The target is an antibiotic biosynthesis monooxygenase from Ktedonobacteria.

Target sequence: MATHVLIFGRLHRLEDKAAFEAAFEQVSCTVVNNVEGILRDELIQDSSDPYAYIMLSEWQDKDAWATWQQAPIHEAQVGGMQKYWKGQGVKIFTTAFCVEPGTNKEQYRTI

Starting minibinder sequence: NNFDYLKGLPDDEKMYEIFKMINALFDAILDIVEKHPGSKKIIKKADEVEDVLEKLNYAGMLLYVELKKQQ

Structure prediction before any mutation:
């Protein structure tokens, strides 16, 4: 099952929003095209707090993410974001269950 | 020379050290700014240094990607 990583952080200054989002796109395009096991990388903004962002990534498994954390290119991602934002924490989740349109509950009978 | 240890490292480890140094330079600039909060000129010049560091960091990422392709 996929591993989901949420990295919480805040902009230093609101006027950096456009530059920060452009920096994420540039760095993330490099990461997603060159790092094994990453499935998706997103930058999401809190609807009620324009300073607050999450970098939300999806990985094929926890080992792929752990390997990435030890890689030199991970250190470069830190450098690519550091001008604009301050990281505040990381939470890691494994998909427990996935339901998509067309999924029938009868397929997932449990004891 | 403090940097002679780099000569013997594999390419990927050299790049790791380079990225750590760039991040240390960002931290140093932040420290300077924090010590001079009322100086608009220092803050502006610090932003200019950070612009250069951002570009250096991304150029380094592209170099690293190229090195990995050749392995």
């Amino acid at each position: 099952m996929a591993t989901h990583v949420l990295i919480f952080g805040r902009l230093h200054r609101l006027e950096d929003k456009a530059a920060f989002e452009a920096a994420f796109e540039q760095v993330s395009c490099t990461v997603v095209n060159n790092v094994e096991g990453i499935l998706r990388d997103e930058l999401i903004q809190d609807s009620s707090d324009p300073y607050a962002y999450i970098m939300l990534s999806e990985w094929q498994d926890k080992d792929a993410w752990a390997t990435w954390q030890q890689a030199p290119i991970h250190e470069a991602q830190v450098g690519g974001m550091q001008k604009y934002w301050k990281g505040q924490g990381v939470k890691i989740f494994t998909t427990a269950f996935c339901v998509e349109p067309g999924t029938n509950k009868e397929q997932y009978r449990t004891i | 020379n403090n940097f002679d240890y780099l000569k013997g490292l594999p390419d990927d480890e050299k790049m790791y050290e380079i990225f750590k140094m760039i991040n240390a330079l960002f931290d140093a600039i932040l420290d300077i700014v924090e010590k001079h909060p009322g100086s608009k000129k220092i803050i502006k010049k610090a932003d200019e240094v950070e612009d250069v560091l951002e570009k250096l960091n991304y150029a380094g990422m592209l170099l690293y990607v190229e090195l990995k392709k050749q392995q």

Every structure we look at is computed, and every verdict on binding is a prediction from a modelled interface rather than a measurement.

## Mutant 1: position 15

We begin with p.Met15Thr, in the binder's first helix, and predicted affinity is far lower. Met15 only grazes target Pro72, yet with threonine the binder cannot be placed reliably on the target. So slight a contact doesn't explain the loss; perhaps methionine supports the binder's own fold. The starting sequence remains our working design.

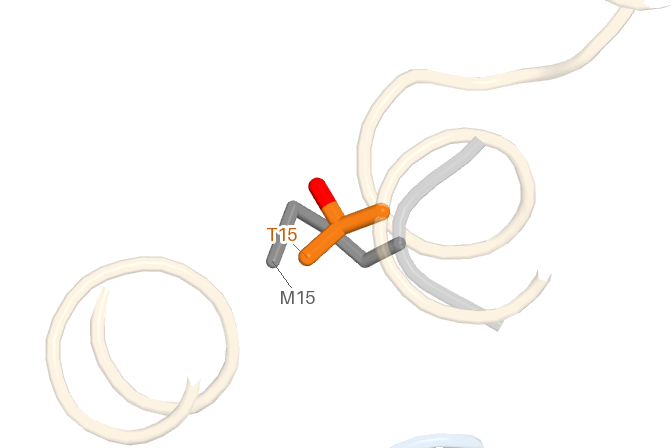
Here p.Met15Thr is laid onto the earlier pose, with the old side chain gray and the new one orange; target residues, blue in close-ups, are too distant to appear. Each close-up shows one of several predicted models, with close polar atoms joined by dashes; the text goes by what most predictions agree on, which may be fewer bonds.

## Mutant 2: position 16

Next door, p.Tyr16Lys leaves predicted binding about the same. The binder's tyrosine rests against target Pro72 and Glu75. Lysine keeps Pro72, gives up Glu75 and hydrogen bonds to the backbone of target Gln70. That looks like an even trade, and we stay with tyrosine.

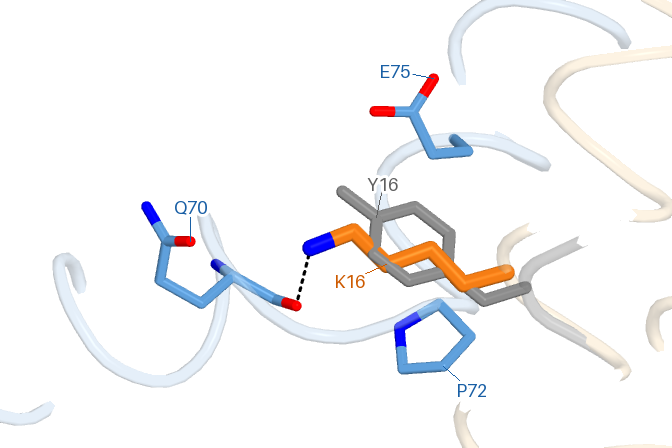
We see p.Tyr16Lys beside target Gln70, Pro72 and Glu75.

## Mutant 3: position 57

Over on the second helix, p.Asn57Met is predicted to impair binding. Both side chains lie against target Ala76 and Gly79, but methionine cannot donate asparagine's hydrogen bond to the Ala76 backbone. Binder Phe26 also loses touch with Gly79, which suggests that a longer side chain disturbs the close fit here. Asn57 stays.

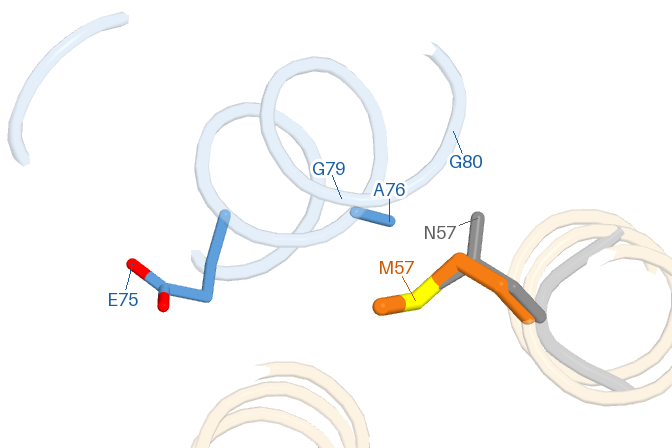
The edit p.Asn57Met appears with target Glu75, Ala76, Gly79 and Gly80.

## Mutant 4: position 65

Now take p.Val65His, which comes out behind in the prediction. The binder's valine touches target Asn34, and histidine reaches target Thr30 and Ile73 as well. Meanwhile, binder Tyr58 loses its hydrogen bond to Thr30. The ring may be crowding this patch, so touching more of the target need not help. We keep valine.

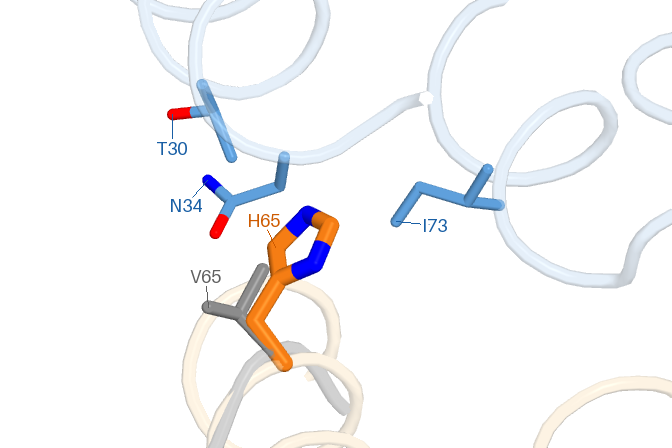
Target Thr30, Asn34 and Ile73 are drawn around p.Val65His.

## Mutant 5: positions 12, 19 and 26

Together, p.Asp12Gly, p.Phe19Asp and p.Phe26Leu are predicted to diminish binding severely, and we drop them. Binder Asp12 hardly reaches target Pro72, but Phe19 covers target Pro72, Glu75 and Ala76, and Phe26 covers target Gly79, Gln82 and Lys83. The mutant has no dependable pose to inspect. Removing both rings and putting a charge in place of one plausibly undoes that packing, though we cannot single out an edit.

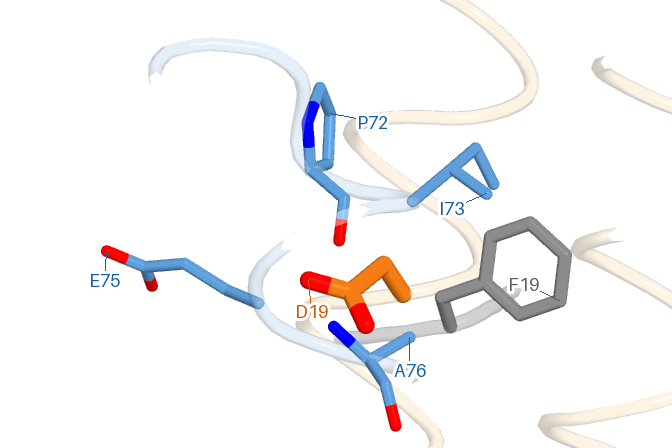
This view shows p.Phe19Asp with target Pro72, Ile73, Glu75 and Ala76.

## Mutant 6: position 30

With p.Leu30His, predicted affinity is higher. Leucine, on the binder's first helix, has no lasting contact with the target. Histidine settles against target Gln82 and hydrogen bonds to its backbone, and binder Asn23 gains a backbone hydrogen bond with Gln82 too. A polar ring can both pack and bond, which seems to extend the interface in a way leucine cannot. This mutant becomes the working design.

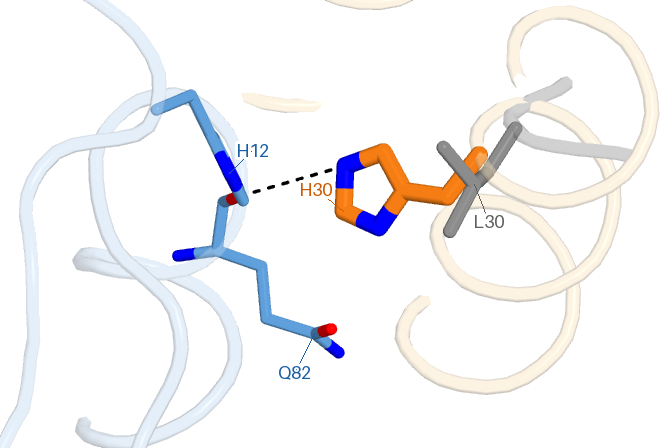
Here is p.Leu30His alongside target His12 and Gln82.

## Mutant 7: positions 26, 27 and 64

Adding p.Phe26His, p.Asp27Arg and p.Tyr64His is predicted to impair binding. Binder His26 holds on to target Gln82 and Lys83 but loses Gly79, and binder Asn23 gives up its new bond with Gln82. Residue 27 still only brushes Gln82, while residue 64 still meets target Pro72 and Ile73. Poorer packing by the smaller, more polar ring at 26 is one possible cause, but it isn't isolated. None of these edits is kept.

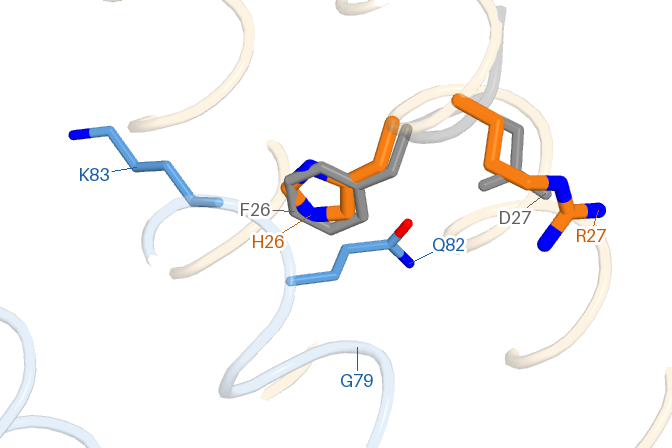
The edits p.Phe26His and p.Asp27Arg are shown with target Gly79, Gln82 and Lys83.

## Mutant 8: position 54

The edit p.Glu54Pro comes out far behind in the prediction. The binder's glutamate lies against target Tyr84 and hydrogen bonds to it, whereas proline touches only target Lys83. Proline also lacks the backbone NH that a helix relies on, so it may distort the second helix. Notice that even binder His30, on the other helix, loses its hold on target Gln82. Glu54 remains.

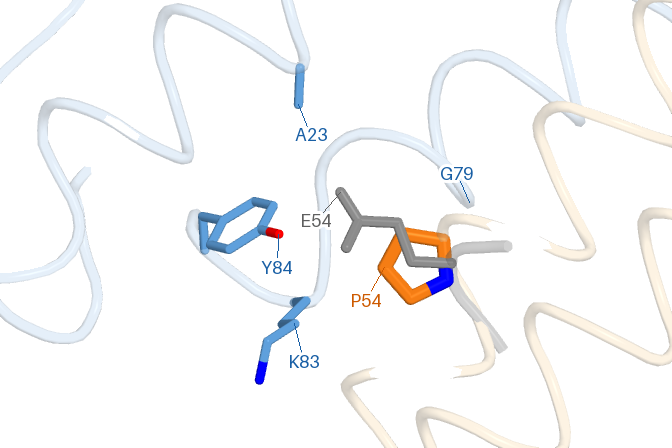
We see p.Glu54Pro with target Ala23, Gly79, Lys83 and Tyr84.

## Mutant 9: positions 16, 50 and 54

Combine p.Tyr16His, p.Glu50Met and p.Glu54Asp, and predicted affinity is essentially unchanged. Each new side chain keeps the old target partners: Pro72 and Glu75 for His16, Lys83 for Met50, and Tyr84 for Asp54. The shorter aspartate retains the hydrogen bond, though its packing moves to Lys83. Binder His30 shifts its packing from target Gln82 to His12 and Lys83, and binder Asp47 loses its salt bridge to Lys83. Gains and losses may cancel, and the working design stands.

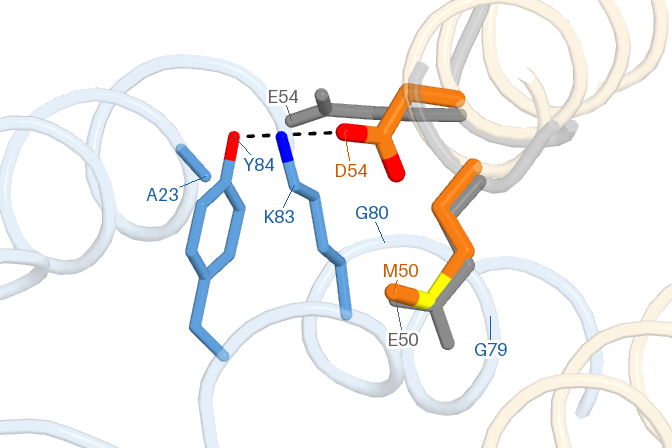
Target Ala23, Gly79, Gly80, Lys83 and Tyr84 accompany p.Glu54Asp and p.Glu50Met.

## Mutant 10: positions 26, 64 and 65

With p.Phe26Val, p.Tyr64Arg and p.Val65Ile, predicted affinity is much lower. Binder Val26 reaches only target Gln82, losing Gly79 and Lys83. Binder Arg64 leaves target Pro72 and Ile73 for Trp68, bonding to its backbone, while Ile65 touches target Asn34, Val35 and Trp68. The whole binder shifts, and its Tyr16 and Phe19 lose some packing. The two replaced rings may help hold the pose, although the edits can't be separated. We discard all three.

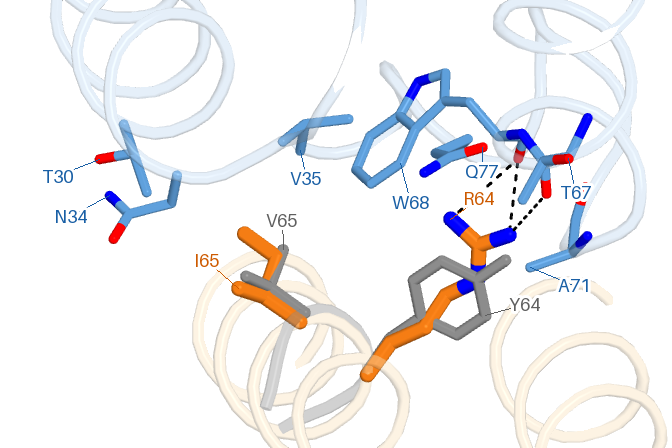
With the old binder laid onto the new pose, p.Tyr64Arg and p.Val65Ile appear near target residues including Asn34, Val35 and Trp68.

## Mutant 11: positions 16, 27 and 50

The set p.Tyr16His, p.Asp27Glu and p.Glu50Met is predicted to boost binding, and all three enter the working design. Their own partners don't change: His16 meets target Pro72 and Glu75, Glu27 skims Gln82, and Met50 lies along Lys83. Binder His30 again moves its packing from Gln82 to target His12 and Lys83. Binder Asn23 loses its backbone bond with Gln82, and Asp47 its salt bridge to Lys83.

Compare mutant 9, which shares two of these edits. The difference could come from adding Glu27, retaining Glu54, or both; the contacts don't settle it.

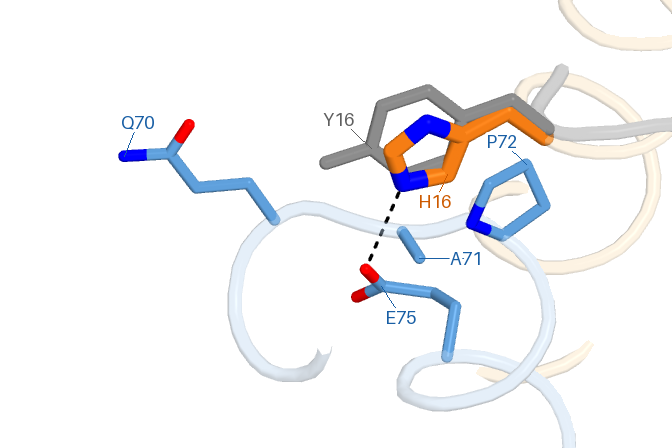
This close-up shows p.Tyr16His with target Gln70, Ala71, Pro72 and Glu75.

## Mutant 12: position 23

On its own, p.Asn23Lys is predicted to diminish binding sharply. The binder's asparagine hydrogen bonds to the backbone of target Glu75 and Gly79, and also to Gln82. Lysine exchanges all that for a salt bridge with Glu75 and contact with target Val78. A charge pair is apparently a poor substitute for a compact amide fitted against the target's helix. We keep Asn23.

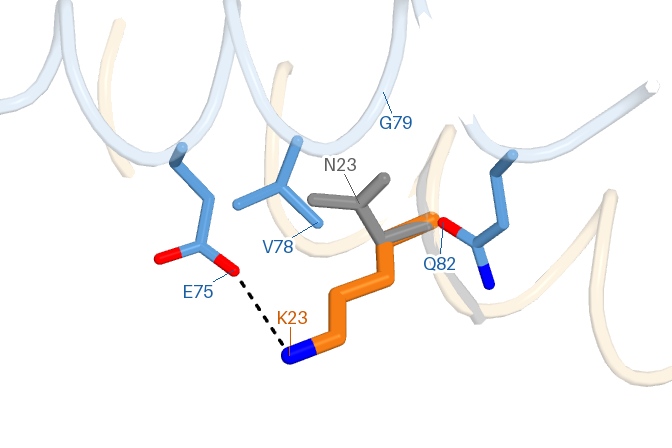
Around p.Asn23Lys we see target Glu75, Val78, Gly79 and Gln82.

## Mutant 13: position 57

What about p.Asn57Gln? Predicted affinity is lower. Glutamine preserves the hydrogen bond to the backbone of target Ala76 and adds contact with Gly80. However, binder Asn23 rearranges its bonding to target Gln82, and binder Phe26 loses target Gly79, just as it does with methionine at 57. Both longer side chains fare worse, with or without the bond, so length seems to matter. Asparagine stays.

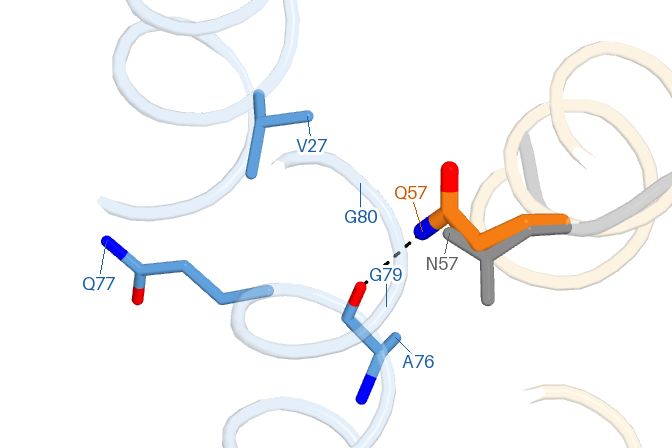
The edit p.Asn57Gln is drawn with target Val27, Ala76, Gln77, Gly79 and Gly80.

## Mutant 14: position 58

The edit p.Tyr58Phe comes out about level in the prediction. Removing the binder's hydroxyl removes its hydrogen bond to target Thr30, while the ring still leans on target Gln26. That bond appears to be worth little, so its loss alone probably doesn't explain mutant 4. The working design retains tyrosine.

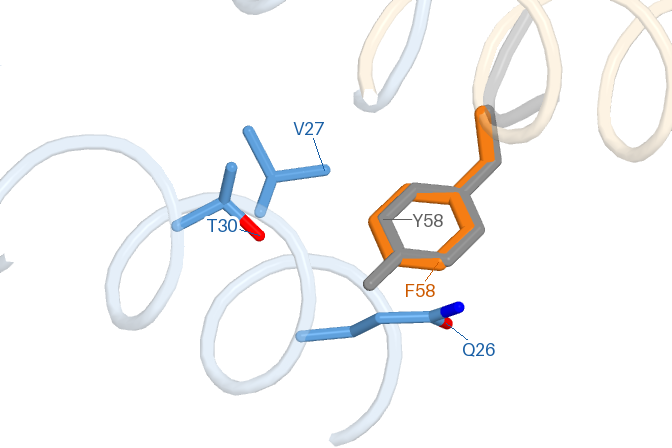
Here p.Tyr58Phe sits beside target Gln26, Val27 and Thr30.

## Mutant 15: position 20

With p.Lys20Arg, predicted binding hardly moves. Either binder side chain lies against target Glu75, and no other contact changes. Both are long and positively charged, which presumably makes them equally suitable beside a glutamate. We continue with lysine.

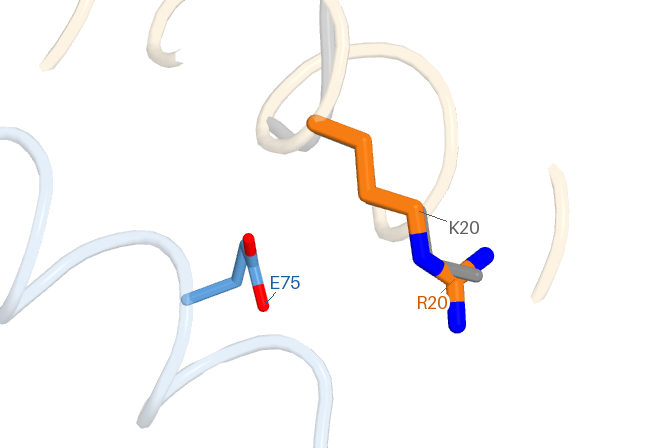
Target Glu75 is shown next to p.Lys20Arg.

## Mutant 16: positions 19, 54 and 58

The mutant carrying p.Phe19Tyr, p.Glu54Asn and p.Tyr58Gln falls far behind in the prediction, and we set it aside. No trustworthy pose emerges, so we know only the old contacts. The edits add a hydroxyl to the ring facing target Pro72, Glu75 and Ala76, shorten and neutralize the partner of target Tyr84, and remove the ring beside target Gln26. Any of these could contribute.

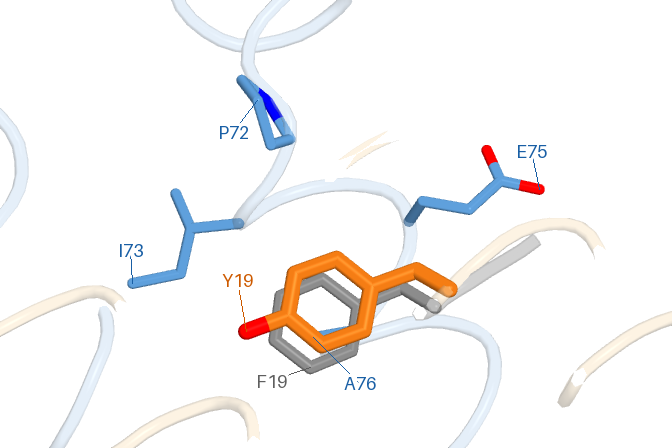
We see p.Phe19Tyr with target Pro72, Ile73, Glu75 and Ala76.

## Mutant 17: position 16

Restoring the starting residue with p.His16Tyr makes no appreciable difference to predicted affinity. Both binder rings rest on target Pro72 and Glu75. This suggests that histidine is not the source of the gain in mutant 11, and it agrees with the tolerance we see for lysine here. His16 stays.

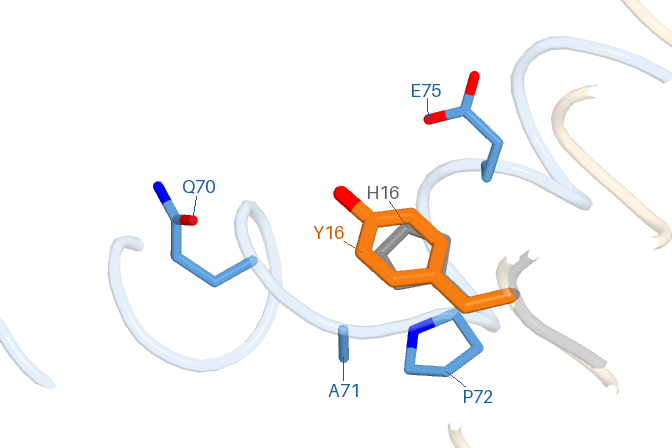
Target Gln70, Ala71, Pro72 and Glu75 frame p.His16Tyr.

## Mutant 18: positions 20, 26 and 58

Made together, p.Lys20Arg, p.Phe26Tyr and p.Tyr58His are predicted to impair binding. Binder Arg20 still touches target Glu75. Binder Tyr26 keeps its packing and adds a hydrogen bond to the backbone of target Gly79, while His58 bonds to target Gln26 instead of Thr30. Elsewhere, binder Met61 loses target Val27, and Asn23 rearranges against target Gln82. Since Arg20 is neutral alone, suspicion falls on the ring edits, either of which might disturb the fit. We keep none.

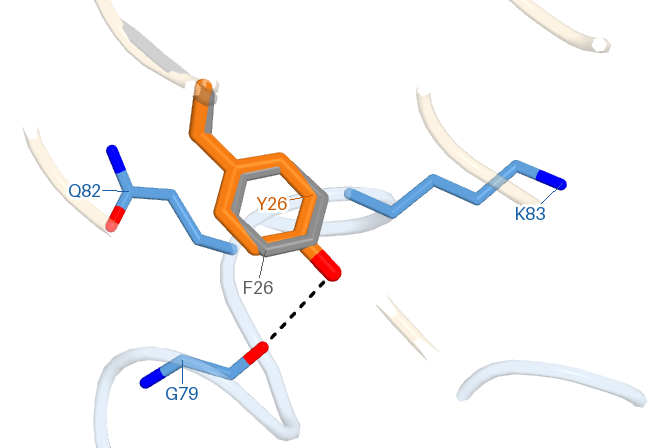
This view shows p.Phe26Tyr with target Gly79, Gln82 and Lys83.

## Mutant 19: position 54

Applied to the present working design, p.Glu54Pro again gives far lower predicted affinity. The bond and packing with target Tyr84 give way to contact with Lys83. Binder His30 loses Lys83, and binder Asp47 loses the salt bridge it now makes with target Arg13. As before, a lost partner and a strained helix are the likely causes, and we retain glutamate.

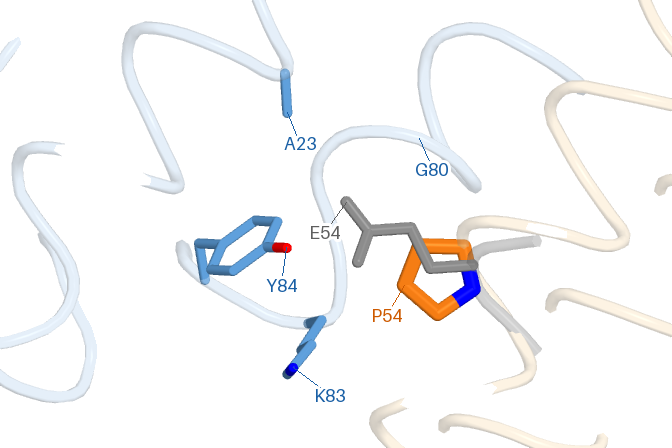
Here p.Glu54Pro appears with target Ala23, Gly80, Lys83 and Tyr84.

## What the predictions favor

The best design overall is mutant 11, which carries p.Tyr16His, p.Asp27Glu, p.Leu30His and p.Glu50Met. Its predicted affinity is far higher than that of the starting design, and its interface is modelled with confidence.

Final sequence: NNFDYLKGLPDDEKMHEIFKMINALFEAIHDIVEKHPGSKKIIKKADEVMDVLEKLNYAGMLLYVELKKQQ

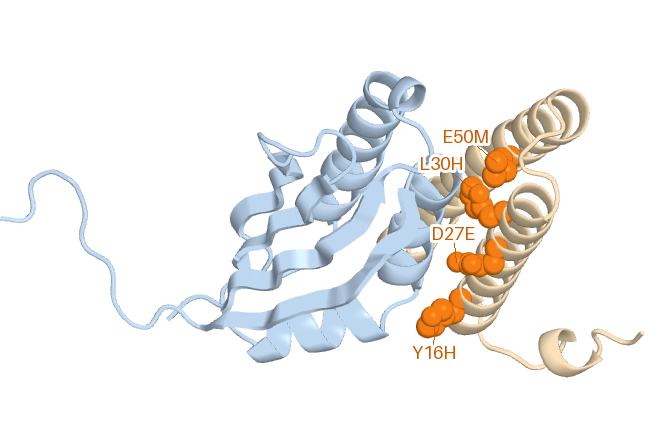
The whole final complex shows the target in pale blue and the binder in pale orange, with side chains that differ from the start as orange spheres.

So what does this target want? The predictions favor two binder helices fitted closely against the target's stretch from Pro72 to Tyr84. On the first helix, that means phenylalanine at 19 over target Pro72, Glu75 and Ala76, and at 26 over Gly79, Gln82 and Lys83, although the evidence for both comes from combined edits. Single edits make a firmer case for asparagine at 23 and histidine at 30, polar side chains that bond to the target's backbone.

On the second helix, the predictions favor a short amide at 57 and an acid at 54 to engage target Tyr84. Valine does better than histidine at 65. The best design also keeps Met61 and Tyr64 against the largely nonpolar patch around target Ile73, with Asp47 and Asp51 paired to target Arg13 and Lys83, though none of these four is tested alone. Nor are binder Glu27 and Met50, which arrive together.

There is some freedom at binder position 16, for arginine at 20 and for phenylalanine at 58. What the predictions disfavor is proline at 54, lysine at 23, longer side chains at 57, threonine in place of Met15, and replacing several interface rings at once. An added hydrogen bond or salt bridge seems worth having only when the fit around it survives.